The target was a bacterial peptidase A2 domain-containing protein.

Target sequence: MRIDGQWLVCDDGVIRPVISGEIQAANGSWEKSEFLVDTGADRTVFSAATLARLGLQPSVVHGGLSGVGGMASAVIVDTRMRLTREGAGKVVFRGQYAAVTELEALDISVLGRDITGLFAVIVDQLHDVVCLLGQRHRYRIEQD

Starting minibinder sequence: MLDKELLKLVREAMELADKEDAEIEIMYNEGDGSYIVKFKFNDDDDDDEIELDWELLKYLKKR

Here is the predicted structure of the unmutated complex.
Amino acid sequence: MRIDGQWLVCDDGVIRPVISGEIQAANGSWEKSEFLVDTGADRTVFSAATLARLGLQPSVVHGGLSGVGGMASAVIVDTRMRLTREGAGKVVFRGQYAAVTELEALDISVLGRDITGLFAVIVDQLHDVVCLLGQRHRYRIEQD
Amino acid sequence: MLDKELLKLVREAMELADKEDAEIEIMYNEGDGSYIVKFKFNDDDDDDEIELDWELLKYLKKR
């Protein structure tokens, strides 16, 4: 399984490694979203702007409101996220996702190791490559 | 947070989905720490979905 991303020029002019995907909203529609590939993030976190588009009812808090980025206010939502495989197939991840409630806490949603831990992750700014590779994919480092 | 054996089984399910050109949904249940993996095989006269339940791994973890 291979999932391709891109180096996205964000609104602040910074180029970031992102995977495009979709999140299922409360009405059942799929909302397009960009996810920062962040190997330092333990879990996927939706931005407040993303959360606002979903219309999801937050899940019951179970043990704490641990903030992303330290002290940020956060909620939990139960929904589906899907990524596009090479060849236009989908892989769907259903689960409980964190979301921040304050716009300033995250500029862009973050794809964490709860998802990326299923793949080998390639983030290569020099060659404009972002991809997630399944365990049967091989890669070689070559010099021309 | 993530059990290495459980992740290995989920990755094997992902490889099966690629091999069989199947759609795959991976559901993590945080309440009991299990995964449910659903496959949809739609390349023949059989339109039925095949669901592989991974709750057996949760059962084995309790032994």
């Amino acid at each position: 399984m291979r999932i391709d991303g891109q180096w996205l020029v964000c609104d602040d002019g910074v180029i970031r490694p992102v995977i495009s995907g979709e999140i299922q909203a409360a009405n059942g529609s799929w909302e397009k979203s960009e996810f920062l590939v962040d190997t330092g993030a333990d879990r996927t976190v939706f931005s407040a702007a993303t959360l606002a588009r979903l219309g999801l009812q937050p899940s019951v808090v179970h043990g704490g409101l641990s903030g992303v980025g330290g002290m940020a206010s956060a909620v939990i939502v139960d929904t589906r996220m899907r990524l596009t495989r090479e060849g236009a197939g989908k892989v769907v991840f259903r689960g409980q996702y964190a979301a921040v409630t304050e716009l300033e806490a995250l500029d862009i949603s973050v794809l964490g190791r709860d998802i990326t831990g299923l793949f080998a992750v390639i983030v290569d700014q020099l060659h404009d490559v972002v991809c997630l590779l399944g365990q049967r994919h091989r890669y070689r480092i070559e010099q021309d | 947070m993530l059990d290495k054996e459980l992740l290995k089984l989920v990755r094997e399910a992902m490889e099966l989905a690629d091999k069989e050109d199947a759609e795959i949904e991976i559901m993590y249940n945080e309440g009991d720490g299990s995964y449910i993996v659903k496959f949809k095989f739609n390349d023949d006269d059989d339109d039925d979905e095949i669901e592989l339940d991974w709750e057996l791994l949760k059962y084995l973890k309790k032994r």

All structures and binding effects described here were computed rather than measured.

## Trial 1: Met14Ile and Glu23Tyr

Met14 lay in the binder's first helix and Glu23 in its first strand. Neither had assignable contacts, because the starting design could not be placed reliably on the target. With Met14Ile and Glu23Tyr installed, the design was predicted to be an inferior binder. Its placement remained uncertain, so no contacts could explain the decline.

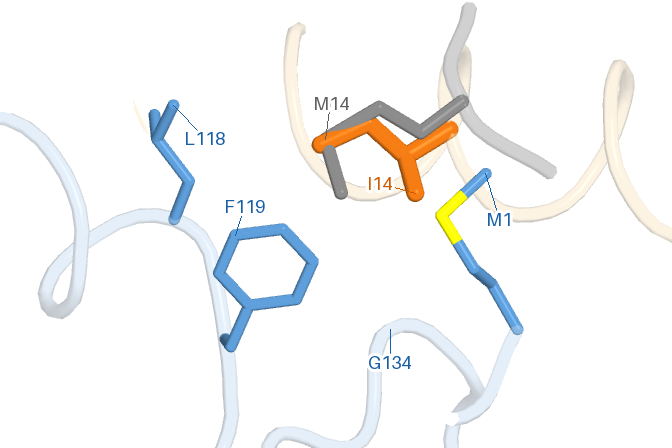
Met14Ile near target Met1, Leu118, Phe119 and Gly134, with the old side chain gray, the new one orange and target residues blue. In every panel, a dashed line is a polar contact in that particular model; the text goes by what most predictions agree on, which may be fewer bonds.

## Trial 2: Glu23Ala and Ile24Thr

These replacements altered adjacent first-strand residues, again without known target partners. In the modelled comparison, the variant underperformed the parent sequence, still the starting design. No dependable binding mode emerged. Threonine made position 24 more polar, but its effect could not be separated from the loss of the glutamate.

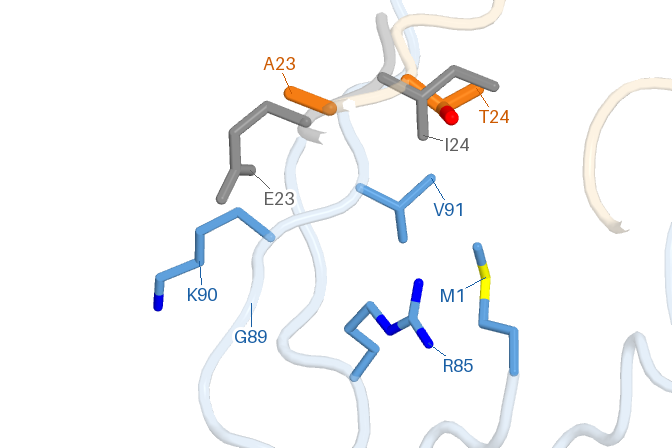
Ile24Thr and Glu23Ala beside target Met1, Arg85, Lys90 and Val91.

## Trial 3: Tyr28Met

Tyr28, farther along the same strand, likewise had no defined contacts. Swapping in methionine gave a stronger predicted binder, which became the parent sequence. The complex now had a well-defined arrangement, with Met28 forming a backbone hydrogen bond to target Arg94 and resting against target Tyr97 and Ile115. The flexible, nonpolar side chain probably fitted this site better than a rigid phenol ring, allowing the binder's strand to pair with the target's.

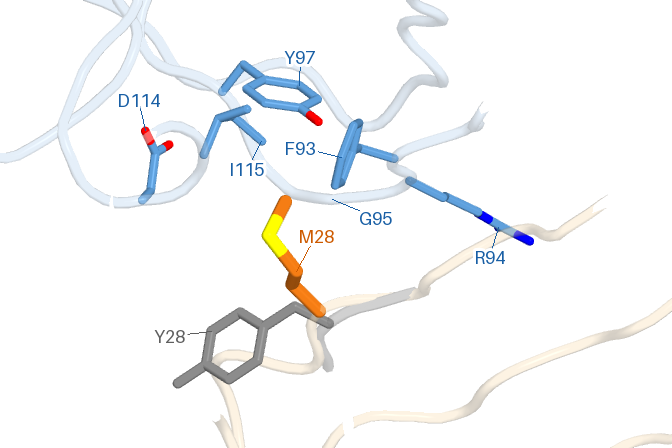
Tyr28Met among target Phe93, Arg94, Tyr97 and Ile115.

## Trial 4: Met14Phe and Glu15Asp

In the binder's first helix, Met14 touched target Met1, Leu118 and Phe119. Glu15 hydrogen-bonded to the target's Met1 backbone and lay against its Gly134, Gln135 and Arg136. Checked in silico, the pair looked like a large upgrade, and both replacements were carried forward.

Phe14 contacted target Met1 and Phe119, while the shorter Asp15 had no persistent partner. Binder Ala17 gained a backbone hydrogen bond to target Arg85, and binder Arg11 lost its contacts with target Gly117, Leu118 and Gln135. An aromatic ring may have seated the helix better on this hydrophobic patch, although neither replacement was tested alone.

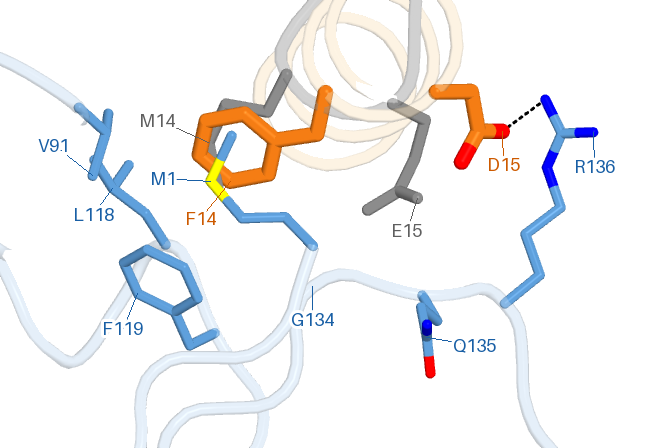
Met14Phe and Glu15Asp facing target Met1, Leu118, Phe119, Gly134 and Arg136.

## Trial 5: Ile26Val

Ile26, in the binder's first strand, made backbone hydrogen bonds to target Val92 and Arg94 and leaned on target Phe93. With valine installed, the design was predicted to be a far inferior binder. The hydrogen bonds survived, but the Phe93 contact did not. Valine is one carbon smaller and probably filled the space beside the paired strands less completely.

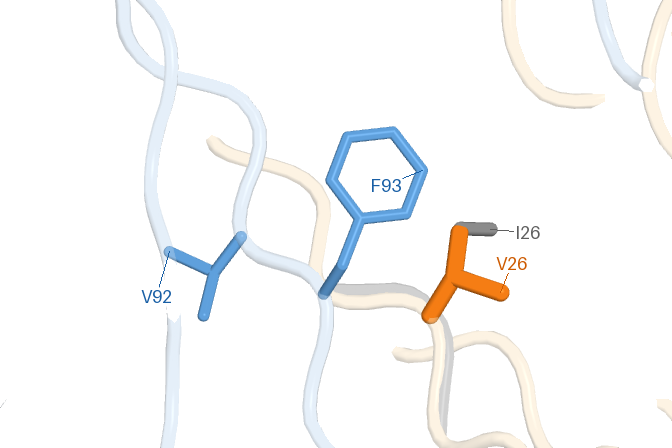
Ile26Val next to target Val92 and Phe93.

## Trial 6: Met27Ile and Asn29Asp

In the binder's first strand, Met27 only grazed target Arg94, and Asn29 made no lasting contact. The doubly replaced binder outperformed the parent sequence in the prediction and took its place. Both positions stayed just as peripheral, but binder Arg11 gained packing against target Phe119. Isoleucine's preference for strands may have steadied the binding edge, or aspartate may have suited the arginine-rich target surface. The contacts did not distinguish these possibilities.

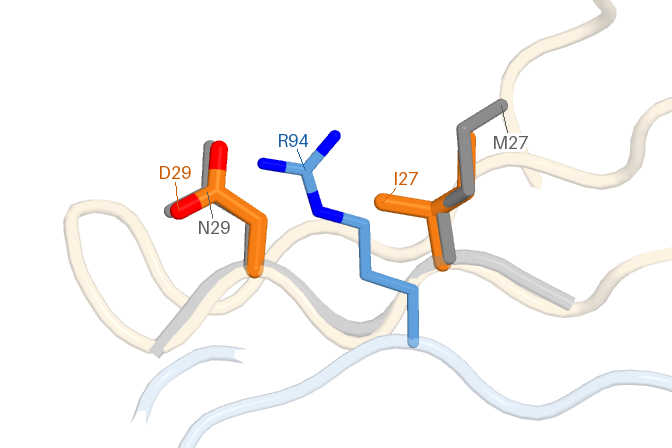
Met27Ile and Asn29Asp near target Arg94.

## Trial 7: Lys4Arg and Lys61Ala

Lys4 in the binder's first helix and Lys61 in its second had no stable target partners. Exchanging both left a much weaker predicted binder. Neither new residue engaged the target. Binder Leu2 gained contact with target Leu118, while binder Arg11 and Glu25 lost their packing on target Phe119 and Arg80, respectively. The effect was presumably indirect.

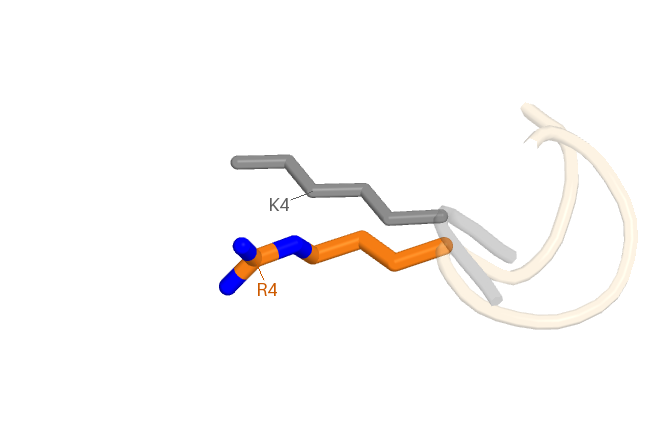
Lys4Arg, with no target residue close enough to be drawn.

## Trial 8: Ile26Val and Asp32Thr

Binder Ile26 paired with the target strand and touched Phe93, whereas Asp32 sat in a loop free of the target. Computationally, the combination looked like a large downgrade. Val26 kept the original contacts and Thr32 made none, but binder Arg11 lost packing on target Phe119 and Gly134, as did binder Glu25 on target Arg80. Given trial 5, valine was a likely cause.

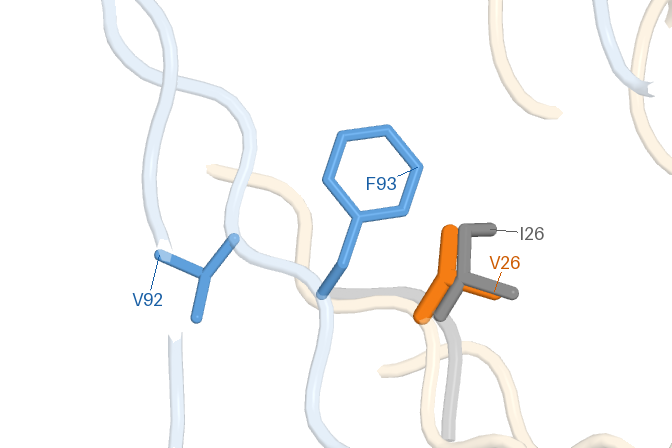
Ile26Val alongside target Val92 and Phe93.

## Trial 9: Glu30Asp and Leu52Lys

Both positions lay in binder loops, where Glu30 brushed target Gln96 and Leu52 had no regular partner. With these replacements installed, the modelled binder proved inferior. Asp30 still brushed Gln96, and Lys52 stayed off the target. Binder Leu2 picked up target Leu118, while binder Arg11 lost packing on target Phe119. Nothing at the replaced positions accounted for the result.

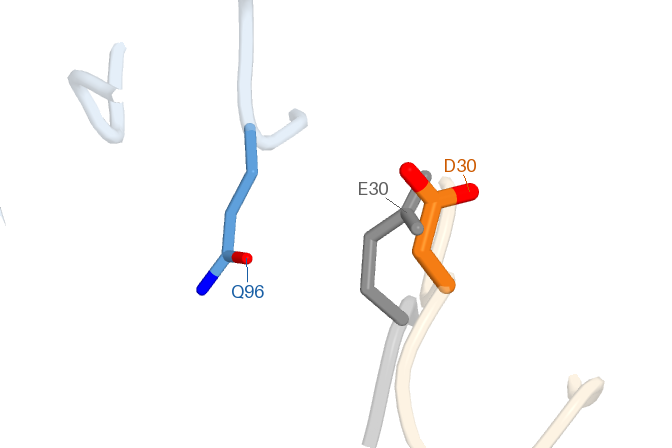
Glu30Asp near target Gln96.

## Trial 10: Ile24Gln

Binder Ile24 rested on target Val91 and shared a backbone hydrogen bond with target Val92. The glutamine variant was predicted to underperform the parent sequence by a wide margin. It could no longer be placed reliably on the target. A polar amide probably could not substitute for a branched hydrocarbon against Val91, a reading consistent with the polar threonine in trial 2.

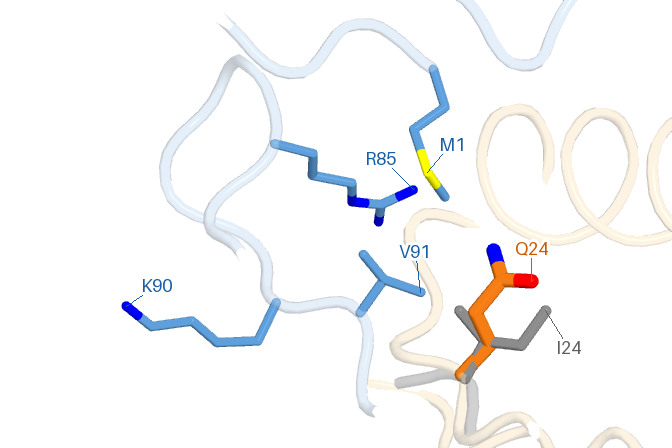
Ile24Gln among target Met1, Arg85, Lys90 and Val91.

## Trial 11: Ile26Val and Phe39Leu

Ile26 contacted target Val92, Phe93 and Arg94, while Phe39, in the binder's second strand, had no sustained target contact. With both swapped, the design ended up far weaker in predicted binding. Val26 retained its partners and Leu39 found none. Binder Ile24 gained target Met1, but the packing of binder Arg11 on target Phe119 and binder Glu25 on target Arg80 disappeared. Valine alone could plausibly explain the decline.

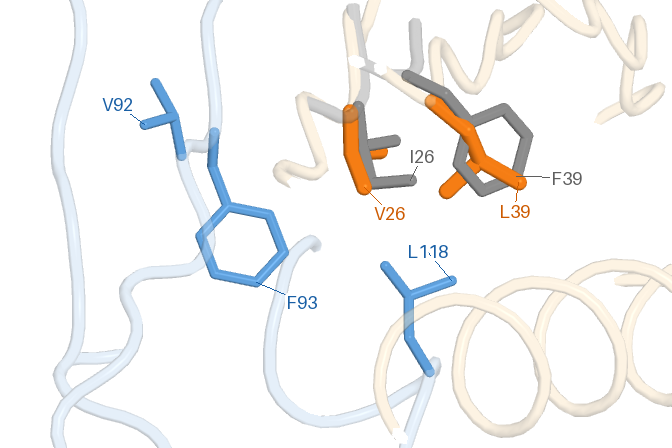
Ile26Val and Phe39Leu with target Val92, Phe93 and Leu118.

## Trial 12: Glu30Asp and Lys61Ala

Binder Glu30 made only glancing contact with target Gln96, and Lys61 made no steady contact. In silico, this pairing appeared to be a major downgrade. Local contacts were unchanged, although binder Arg11 again lost packing on target Phe119. Both variants carrying Lys61Ala fared much worse, suggesting a structural or electrostatic role for the lysine, but the replacement was never isolated.

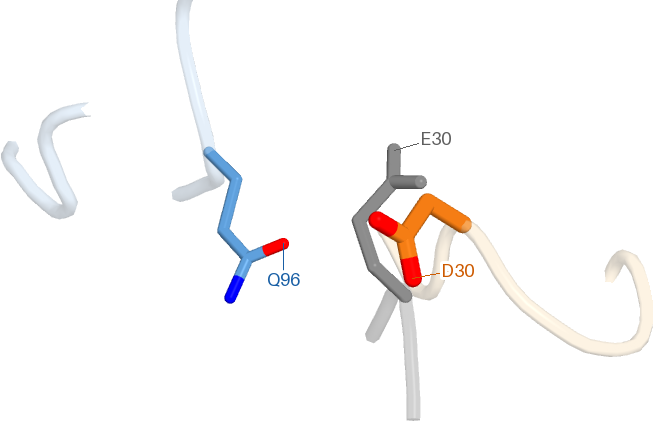
Glu30Asp beside target Gln96.

## Trial 13: Leu7Ala and Glu20Tyr

In the binder's first helix, Leu7 lay against target Leu118, and Glu20 had no consistent partner. With both replacements in place, a far inferior binder was predicted. Ala7 scarcely reached target Gly117 and Leu118, and Tyr20 added no contact. Binder Arg11 traded target Gly134 for Leu118, binder Phe14 gained target Phe93, and binder Glu25 lost packing on target Arg80. Removing the leucine's hydrophobic bulk was the more evident explanation, though a contribution from Tyr20 remained possible.

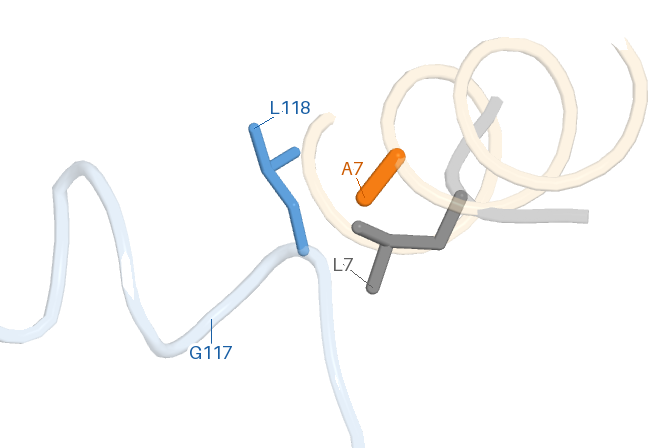
Leu7Ala opposite target Gly117 and Leu118.

## Trial 14: Ile26Val

This single replacement was revisited in the parent sequence from trial 6, where Ile26 still bonded to the target strand and touched Phe93. The modelled variant fell far short of that sequence. Val26 kept these contacts, yet binder Arg11 and Glu25 lost their packing on target Phe119 and Arg80. Merely reaching Phe93 thus appeared insufficient, and isoleucine's fuller shape probably helped position the wider interface.

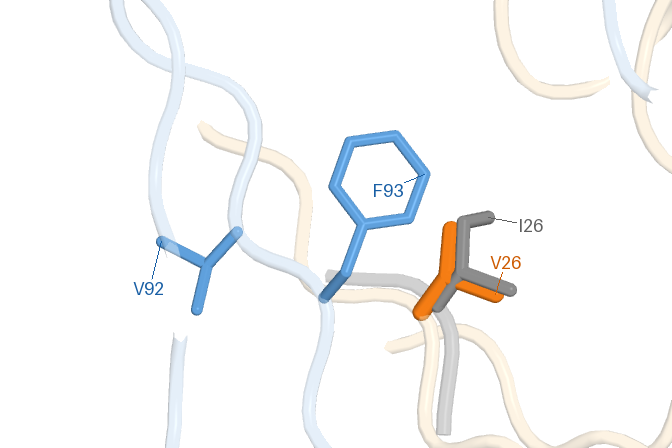
Ile26Val against target Val92 and Phe93.

## Trial 15: Glu23Gly and Ile26Val

In the binder's first strand, Glu23 skimmed target Arg85, and Ile26 contacted target Val92, Phe93 and Arg94. Swapping in glycine and valine produced a much weaker computed binder. Both positions kept their partners. Binder Met28 and Tyr35 gained target Phe93 and Leu118, respectively, while binder Glu25 lost packing on target Arg80. Glycine may have loosened the strand, adding to the likely cost of valine.

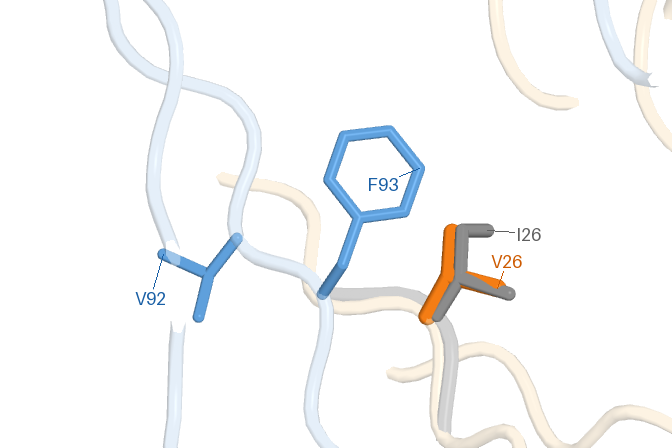
Ile26Val adjoining target Val92 and Phe93.

## Trial 16: Asp18Gly and Ile26Leu

Asp18, in the binder's first helix, touched target Met1, hydrogen-bonded to its backbone and formed a salt bridge with target Arg85. Ile26 held its usual place against the target strand. By calculation, the two replacements amounted to a large downgrade.

Leu26 preserved the strand contacts, but Gly18 retained only a faint touch on Arg85. Binder Asp21 took up a salt bridge with that arginine, while binder Ala17 and Ala22 lost their backbone hydrogen bonds to it and binder Arg11 lost packing on target Phe119. Dismantling this polar network was probably costly, although leucine's different branching may also have mattered.

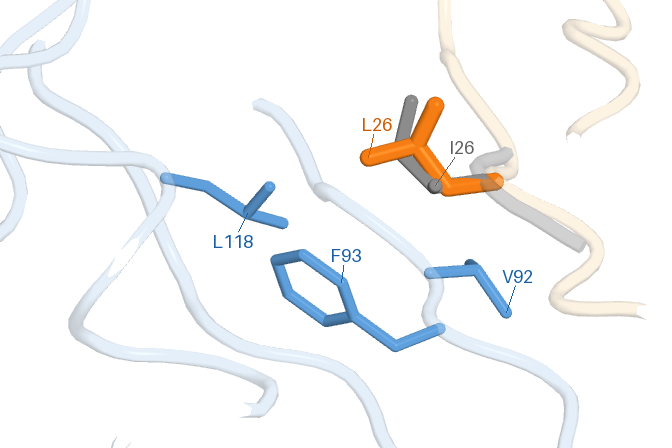
Ile26Leu near target Val92, Phe93 and Leu118.

## Trial 17: Tyr59Ile

Tyr59, in the binder's second helix, had no enduring target contact. With isoleucine installed, the design was predicted to be an inferior binder. Ile59 also stayed off the target. Binder Asp15 gained a salt bridge with target Arg136, but binder Arg11 lost packing on target Phe119 and Gly134, as did binder Glu25 on target Arg80. A change in the binder's internal packing may have shifted the interface.

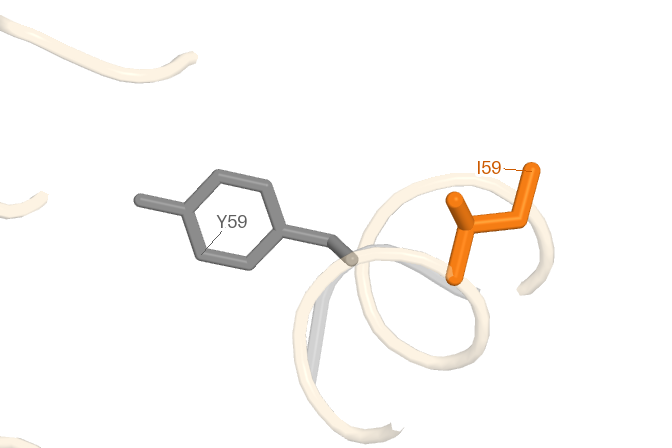
Tyr59Ile, with no target residue near enough to appear.

## Final design and target preferences

The best design came from trial 6 and carried Met14Phe, Glu15Asp, Met27Ile, Tyr28Met and Asn29Asp. It had a confidently modelled interface and was predicted to bind far better than the starting design.

Final sequence: MLDKELLKLVREAFDLADKEDAEIEIIMDEGDGSYIVKFKFNDDDDDDEIELDWELLKYLKKR

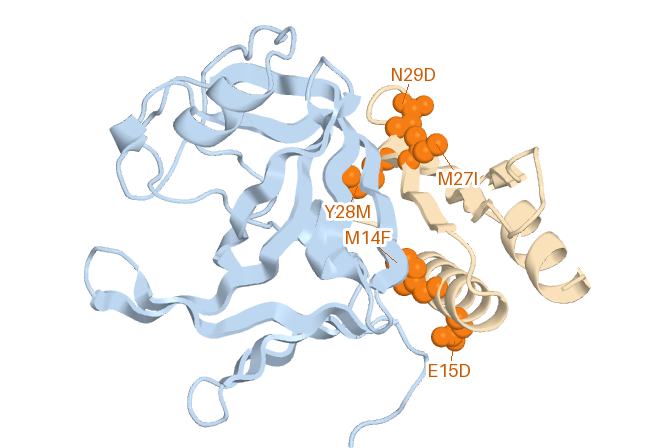
The whole final complex, with the target pale blue, the binder pale orange and side chains differing from the start shown as orange spheres.

The predictions favored a binder strand paired with the backbone of target Val92 and Arg94 and lined with well-fitting hydrophobic side chains: Ile24 against target Val91, Ile26 against Phe93, and Met28 against Tyr97 and Ile115. They also favored a helix presenting Leu7, Val10 and the aromatic Phe14 to the patch around target Leu118, with binder Arg11 packing on target Phe119 and hydrogen-bonding to its backbone. Around these, the preferred design placed acidic Glu12, Asp18 and Glu25 opposite target Arg136, Arg85 and Arg80, respectively. Binder Lys38 remained near the like-charged target Arg80, a possible liability that went untested.

The predictions argued most clearly against glutamine at binder position 24, valine at 26 and a return to tyrosine at 28. Paired replacements also cautioned against stripping the side chains from Leu7 or Asp18. Even positions away from the target, such as Tyr59, could not be assumed free to change.